Client: My target is a DUF4160 domain-containing protein: MPTIRGFEKKKGFRFFFTSHDRGEEPHIHAEGSGGIMKVLLKDLSVEYSRGLTYSEERKILEIVERNRGFFIEEWRKFFKEK

The starting design is this antibody Fv: VH: EVQLVESGGGLVKPGGSLKLSCTASGFTIIGSIMSWVRQTPEKRLEWVAFIIVRLDMKYYPDTVKGRFTISRDNAENTLYLQMSSLKSEDTAIYYCARTGSQGLQYWGLGTTLTVSS VL: DIQMTQSPSSLSASLGGRVTITCKASQDVYYLLAWYQHKPGKGPRLLIHYTDKLAPGIPSRFSGSGSGRDYSFSISNLEPEDVATYYCLQLLPGRSFGAGTKLELK

Predicted starting complex, target first:
């Protein structure tokens, strides 16, 4: 069962990554409204998006942009990367 | 082969307007993050806009916010930079760039804007 | 605004030698740091992204390192084709470049 690193909800979306993400490019998952999105932290590219409206995708990306440094540091702590 | 070709540069008086174009080939811009970057006469590089094309999400530094607008025509595979209220400080070579998985990986050759009385 | 202080502004080195260029940010940039090569008449070329990752097709004699506010870029086994101006770029909001380092050969 994967270990989950979840963060306080922002605008109704939950941001997280899991132990299954080890070794991948740093990214963050966002979920809410029955949908999910995976965003790469290095450049904001979207790996996939399902079940989210255009407006919801835009809100998620805005939140990720403003918090990129924080999410990168949390990723590196969780996976103990240098 | 990925290519980006900028055009539309020229000489403009302070307070004037100009629209730059960047035509892309070898990829479709709709799936991309596209940028405008300029090189000043002092040889400094400055970011001036980027767009997440699919979601029409646009970003600007404070130095150009409210004066510059990045946009695109997906059918023409073309990126634009609409510039207004131009200042002498806007004089530069303007580059179009595409973000790949590894940052701003593909750049054009640039088009020159000169803002002078 | 995040200011990037790049040093030195210029340097001269011998073929086969090694050079190091540094960039210091006014605040933490969380490894979101890239290095570019720029030659006259061409668009900039990405060399290093995410602090230390080589871009495709870039020789391993180029390298990067750093964390927090302090980042370094090195070229070993200098070749004539390395004559260029080099820039760092931080990729947080407000994205900013270092002032550049002009590399010449002796």
């Amino acid at each position: 069962m994967p270990t989950i690193r979840g963060f306080e909800k922002k605008k109704g979306f939950r941001f997280f990554f899991t132990s299954h993400d080890r070794g991948e490019e740093p990214h963050i998952h966002a979920e809410g409204s029955g949908g999910i999105m995976k965003v790469l932290l290095k450049d904001l590219s979207v790996e996939y998006s399902r079940g989210l409206t255009y407006s919801e995708e835009r809100k998620i990306l805005e939140i990720v942009e403003r918090n990129r440094g924080f999410f990168i540091e949390e990723w590196r702590k969780f996976f103990k990367e240098k | 082969e990925v290519q980006l070709v900028e055009s539309g540069g020229g000489l403009v008086k302070p307070g004037g307007s100009l629209k730059l174009s960047c035509t892309a080939s070898g990829f479709t811009i709709i799936g991309s993050i596209m940028s405008w970057v300029r090189q000043t006469p002092e040889k400094r590089l400055e970011w001036v806009a980027f767009i997440i094309v699919r979601l029409d999400m646009k970003y600007y530094p404070d130095t150009v916010k409210g004066r510059f607008t990045i946009s695109r025509d997906n059918a023409e595979n073309t990126l634009y930079l609409q510039m207004s209220s131009l200042k002498s400080e806007d004089t530069a070579i303007y580059y179009c760039a595409r973000t790949g998985s590894q940052g701003l990986q593909y750049w054009g050759l640039g088009t020159t804007l000169t803002v002078s009385s | 605004d995040i200011q990037m202080t790049q040093s030195p502004s210029s340097l001269s080195a011998s073929l086969g030698g090694r050079v190091t260029i540094t960039c210091k940010a006014s605040q933490d940039v969380y490894y979101l740091l890239a290095w570019y090569q720029h030659k006259p008449g061409k668009g900039p070329r990405l060399l290093i992204h995410y602090t230390d990752k080589l871009a495709p097709g870039i020789p391993s004699r180029f390298s990067g390192s750093g964390s927090g506010r302090d980042y370094s870029f090195s070229i070993s086994n200098l070749e004539p084709e390395d004559v260029a101006t080099y820039y760092c770029l931080q990729l947080l909001p407000g994205r900013s470049f270092g002032a550049g380092t002009k590399l010449e050969l002796k």

How does it sit?

Consultant: The heavy chain (HC) lays CDR-H2 along the target's helix from Tyr54 to Glu65. The light chain (LC) covers the helical stretch from Arg68 to Arg76, plus loop residues Pro26 and Lys42. All structures and outcomes here are computed, with nothing measured in a lab. Numbering is sequential along each chain, and residues without HC or LC are the target's.

Client: HC Phe50 grazes Glu65, and LC Tyr50 rests on Pro26 and Lys42. Would HC F50H with LC Y50N make predicted binding worse or better?

Consultant: Far worse. No reliable pose emerges. Losing nonpolar surface may be the cause, though neither mutation can be singled out.

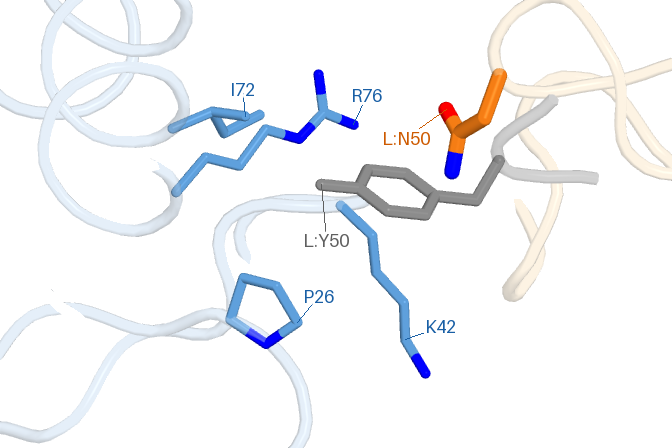
LC Y50N near target Pro26 and Lys42, with the old side chain gray, the new one orange and target residues blue. In every panel, a dashed line is a polar contact in that particular model; only those that persist from model to model count as bonds in the text.

Client: LC Tyr30 lies against Gly69, Ile72 and Glu73, and the LC Leu91 backbone hydrogen-bonds to Arg68. What's the verdict on LC Y30H/L91T?

Consultant: Favourable: predicted binding improves, so this becomes the working design. LC His30 leaves Ile72 but hydrogen-bonds to Glu73, while LC Thr91 keeps the backbone bond. A donor suited to that carboxylate plausibly helps, though either mutation could be responsible.

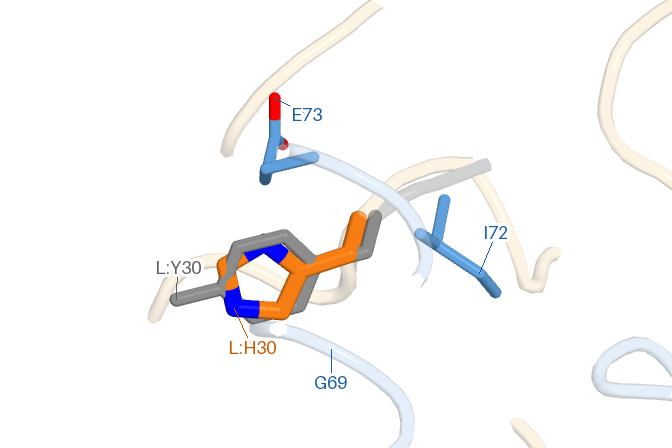
LC Y30H beside target Gly69, Ile72 and Glu73.

Client: LC Leu32 touches Arg68 and Ile72, and LC Thr91 bonds to Arg68 through its backbone. Does LC L32E/T91D bind more tightly or more loosely?

Consultant: Much more loosely in the prediction, with no trustworthy pose. Despite the nearby arginine, two carboxylates may be costly to bury beside nonpolar Ile72.

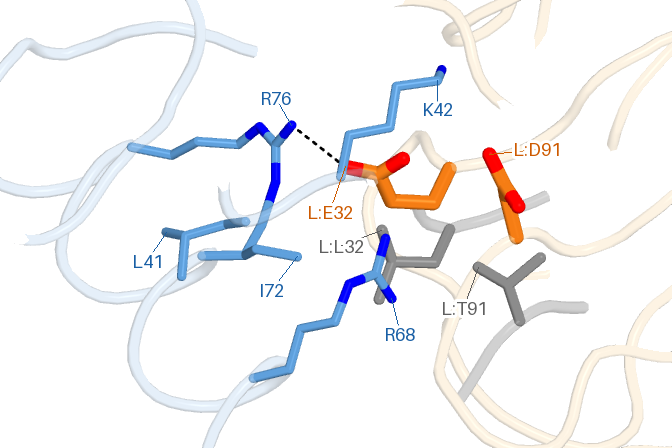
LC L32E/T91D with target Lys42, Arg68 and Ile72.

Client: LC Tyr50 now contacts Pro26, Lys42 and Ile72, while LC Leu92 skims Arg68 and Gly69. Is binding worse or better with LC Y50F/L92Y?

Consultant: Neither, as modelled, so we keep the working design. LC Phe50 retains Pro26 and Ile72, and LC Tyr92 hydrogen-bonds to the Arg66 backbone. LC Pro93 loses Glu65, so gains and losses may cancel.

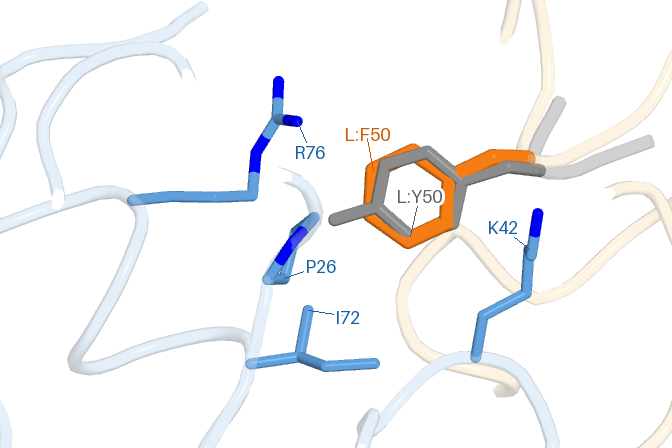
LC Y50F near target Pro26, Lys42 and Ile72.

Client: HC Leu55 packs against Tyr54, Glu57 and Leu61, with backbone bonds to Tyr54 and Arg58. HC Met57 covers Arg58, Leu61 and Glu62. Which binds more tightly, HC L55Y/M57K or the working design?

Consultant: The working design, by a wide predicted margin. HC Tyr55 adds contacts, including a hydrogen bond to Glu57, but HC Lys57 gives up methionine's packing and puts positive charge near Arg58. That probably outweighs the additions.

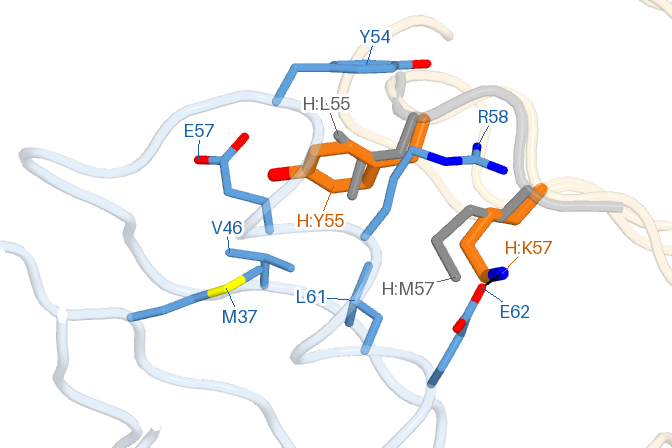
HC L55Y/M57K along target Tyr54, Glu57, Arg58 and Leu61.

Client: The HC Asp56 backbone bonds to Arg58, and LC Tyr50 sits on Pro26, Lys42 and Ile72. Is HC D56Y with LC Y50D a better binder?

Consultant: No, it's predicted to be poorer. HC Tyr56 preserves the backbone bond, but LC Asp50 makes no lasting contact. A short, charged side chain probably cannot cover that largely nonpolar patch.

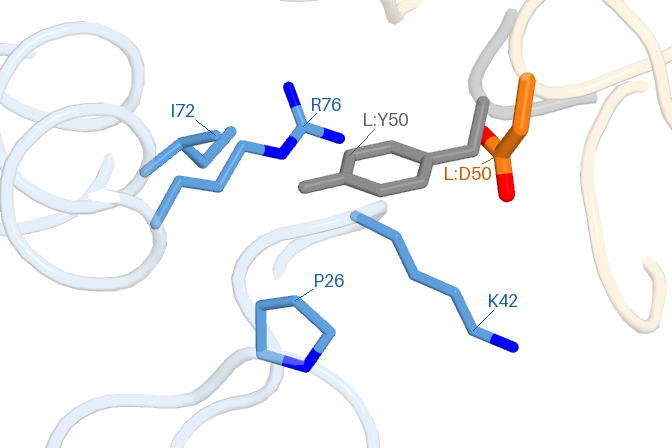
LC Y50D near target Pro26, Lys42 and Ile72.

Client: Back to HC Leu55 and HC Met57, which span the helix from Tyr54 to Glu62. Would HC L55I/M57S weaken or strengthen binding?

Consultant: The model has it weakening sharply. HC Ile55 keeps leucine's contacts, whereas HC Ser57 trades its packing for a hydrogen bond to Glu62. Both variants that replace this methionine suffer, suggesting its cover of Arg58 and Leu61 matters, although HC Leu55 changes in both too.

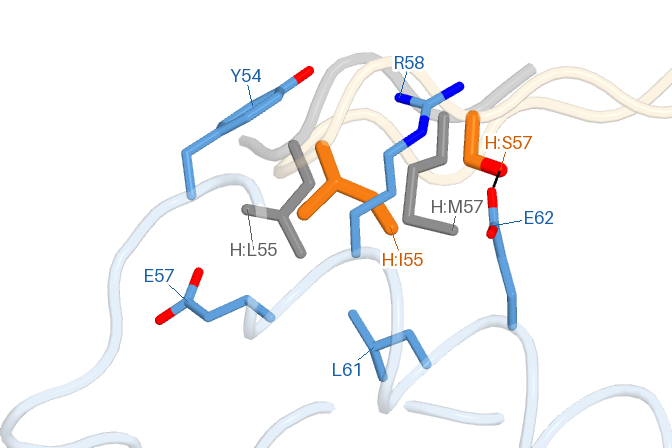
HC L55I/M57S along target Arg58, Leu61 and Glu62.

Client: LC His30 touches Gly69 and bonds to Glu73, and LC Leu32 lies on Arg68 and Ile72. How does LC H30Y/L32G fare?

Consultant: Unfavourably, with weaker predicted binding. The pose shifts, LC Tyr30 settles on Ile72 and Arg76, and LC Gly32 has no stable contact. Losing both the hydrogen bond and leucine's bulk likely unseats the loop.

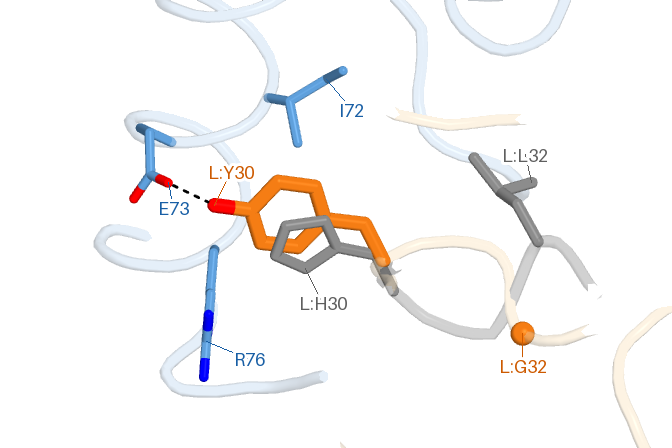
LC H30Y/L32G near target Ile72, Glu73 and Arg76, with the old binder laid onto the new pose.

Client: HC Phe50 brushes Glu65, and HC Arg54 forms a salt bridge with Glu57. Is HC F50K/R54W tighter or looser than the working design?

Consultant: Far looser by prediction, and no dependable pose remains. Both variants replacing HC Phe50 end this way, hinting that its ring supports the binding site, but each carries a second mutation.

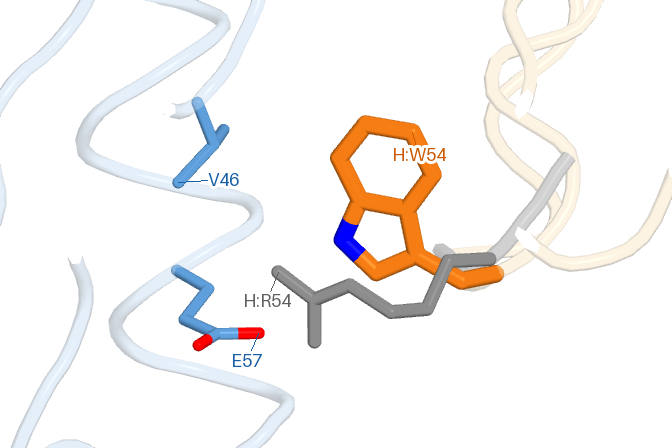
HC R54W near target Val46 and Glu57.

Client: HC Ser101 only just reaches Asp43, and LC Pro93 leans on Glu65. Does binding change with HC S101K and LC P93N?

Consultant: Predicted binding is about the same, so neither is kept. HC Lys101 skirts Glu25, Leu40, Asp43 and Glu47, and LC Asn93 has no steady partner. Merely approaching acidic residues seems to earn little.

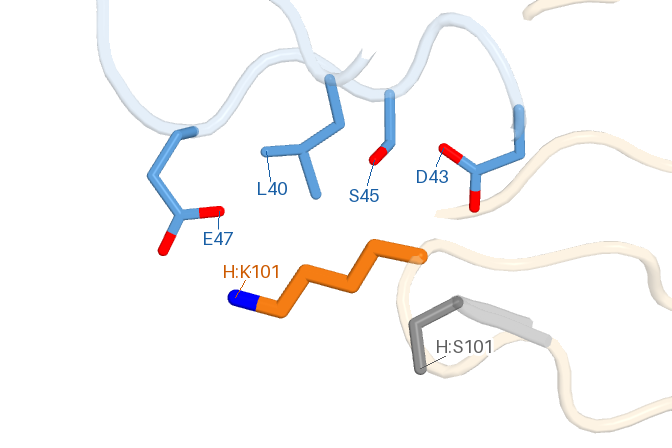
HC S101K near target Leu40, Asp43 and Glu47.

Client: HC Tyr59 lightly touches Glu62 and Glu65. Which binds better, HC Y59F or the working design?

Consultant: They look equivalent in the model, so the tyrosine stays. HC Phe59 still grazes Glu65, suggesting the hydroxyl contributes little.

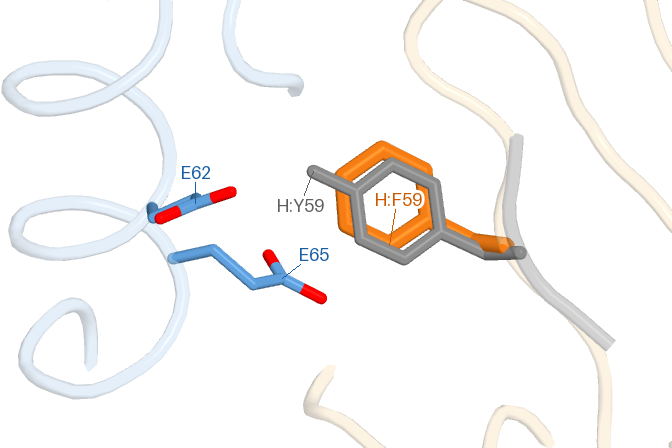
HC Y59F beside target Glu62 and Glu65.

Client: HC Ile52 meets Leu61, and LC Tyr50 covers Pro26, Lys42 and Ile72. Does HC I52V with LC Y50L improve on the working design?

Consultant: Yes, it's the better predicted binder and becomes the working design. Both new residues keep those contacts. HC Phe50 now reaches Leu44, LC Tyr31 reaches Glu73, and LC His49 hydrogen-bonds to Glu25. Smaller hydrophobic side chains may let their neighbours settle closer, though the credit can't be divided.

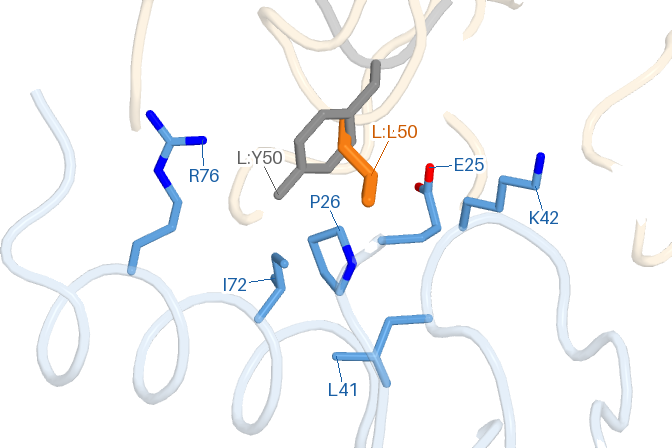
LC Y50L among target Glu25, Pro26, Lys42 and Ile72.

Client: LC Leu32 still presses on Arg68 and Ile72. Would LC L32M make binding worse or better?

Consultant: Much worse, the prediction says. LC Met32 touches the same residues, but LC Thr91 loses its side-chain bond to Arg68, and LC His49 its packing on Glu25. That hardly explains so large a drop; leucine's branched shape may matter.

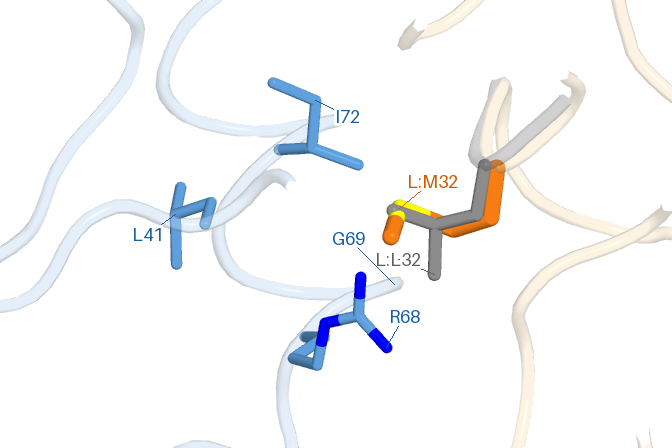
LC L32M beside target Arg68, Gly69 and Ile72.

Client: LC Thr91 holds Arg68 through both backbone and side chain. What's the verdict on LC T91D alone?

Consultant: Unfavourable: predicted binding weakens. LC Asp91 keeps the backbone bond and forms a salt bridge with Arg68, yet LC Leu32 loses Ile72 and LC Pro93 loses Glu65. The charge pair apparently doesn't repay the disturbed packing.

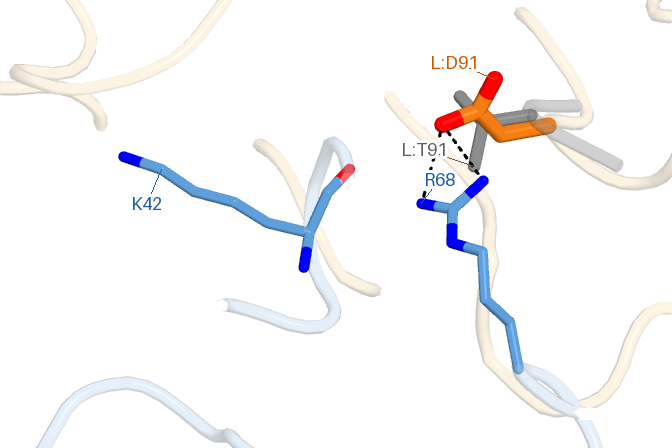
LC T91D near target Lys42 and Arg68.

Client: LC Tyr31 spans Ile72, Glu73 and Arg76, and LC Thr91 bonds to Arg68. Does LC Y31L/T91Y bind more tightly or more loosely?

Consultant: Far more loosely, as computed. LC Leu31 reaches only Arg76, and LC Tyr91 retains just the backbone bond. Reduced helix coverage and crowding near Arg68 are both plausible causes.

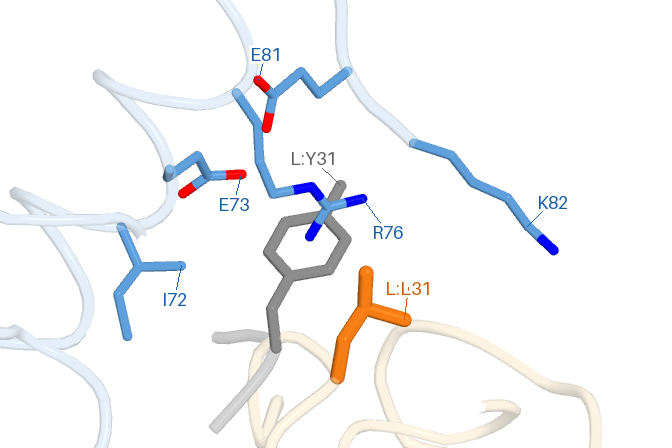
LC Y31L near target Ile72, Glu73 and Arg76.

Client: HC Leu104, in CDR-H3, has no consistent target contact. Is binding worse or better with HC L104R?

Consultant: Better in the prediction, so it joins the working design. HC Arg104 makes no steady contact either, but HC Gln102 now packs against Glu47. The effect may be indirect, through loop shape or attraction to the acidic surface.

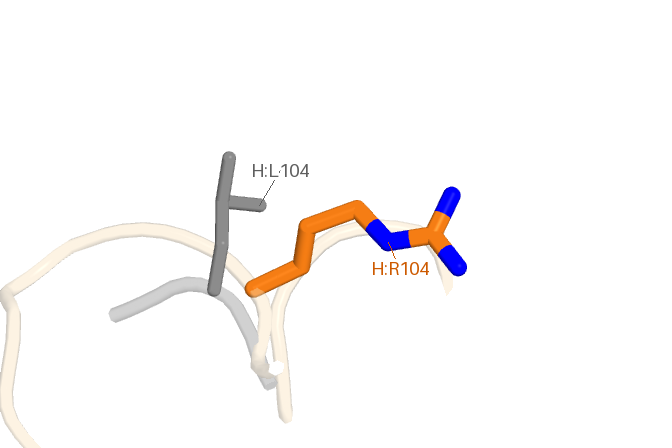
HC L104R, with no target residue close enough to be drawn.

Client: HC Arg54 pairs with Glu57. Which binds more tightly, HC R54T or the working design?

Consultant: Neither; they're predicted to be comparable, and we keep the arginine. HC Thr54 loses the salt bridge and only brushes Tyr54, so that charge pair seems dispensable.

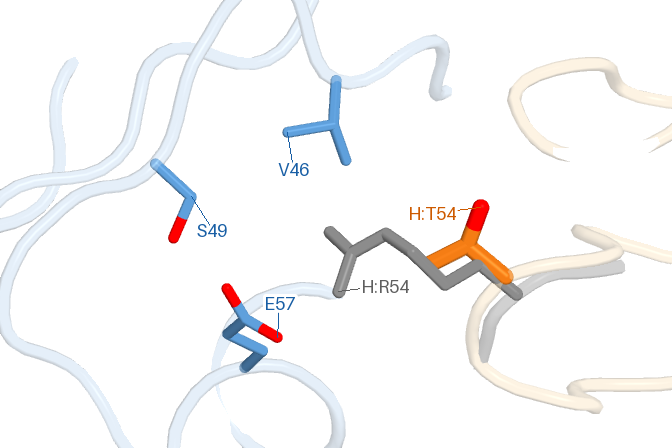
HC R54T near target Val46, Ser49 and Glu57.

Client: HC Ile33 rests on Leu44, and LC Tyr31 on Glu73 and Arg76. Is HC I33T with LC Y31L a better binder?

Consultant: No, it's expected to be far poorer. HC Thr33 merely skims Asp43, Leu44 and Ser45, and LC Leu31 again touches only Arg76. Thinner packing on both chains is the likely cause, though neither mutation is isolated.

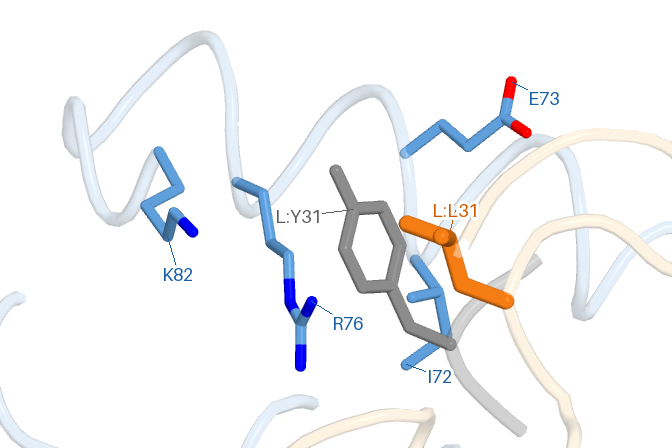
LC Y31L near target Glu73, Arg76 and Lys82.

Client: Which design is best overall?

Consultant: The one carrying HC I52V/L104R and LC Y30H/Y50L/L91T. Its modelled interface is confident, and its predicted binding is far better than the starting design's.

Its sequence is: VH: EVQLVESGGGLVKPGGSLKLSCTASGFTIIGSIMSWVRQTPEKRLEWVAFIVVRLDMKYYPDTVKGRFTISRDNAENTLYLQMSSLKSEDTAIYYCARTGSQGRQYWGLGTTLTVSS VL: DIQMTQSPSSLSASLGGRVTITCKASQDVHYLLAWYQHKPGKGPRLLIHLTDKLAPGIPSRFSGSGSGRDYSFSISNLEPEDVATYYCLQTLPGRSFGAGTKLELK

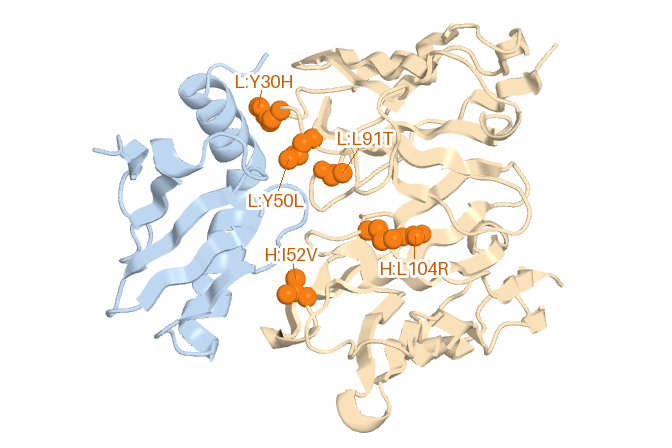
The final complex, with the target pale blue, the binder pale orange and side chains that differ from the start as orange spheres.

Client: So what does this target want from a binder?

Consultant: The predictions favor well-fitted hydrophobic packing with a few neutral hydrogen bonds. On LC, that means Leu32 against Arg68 and Ile72, nonpolar Leu50 over Pro26, Lys42 and Ile72, and Thr91 bonding to Arg68. Donor His30 and aromatic Tyr31 suit the surface around Glu73.

On HC, they favor Val52, Leu55 and Met57 along the helix bearing Leu61, with Ile33 and Phe50 on Leu44. HC Arg104 seems to help indirectly, while the HC Arg54 salt bridge and HC Tyr59 hydroxyl look optional.

They argue against small polar or charged replacements in the packed patches, an acid at LC position 91, and even methionine for LC Leu32. Only those last two are shown by single mutations, so the advice drawn from paired changes is less certain.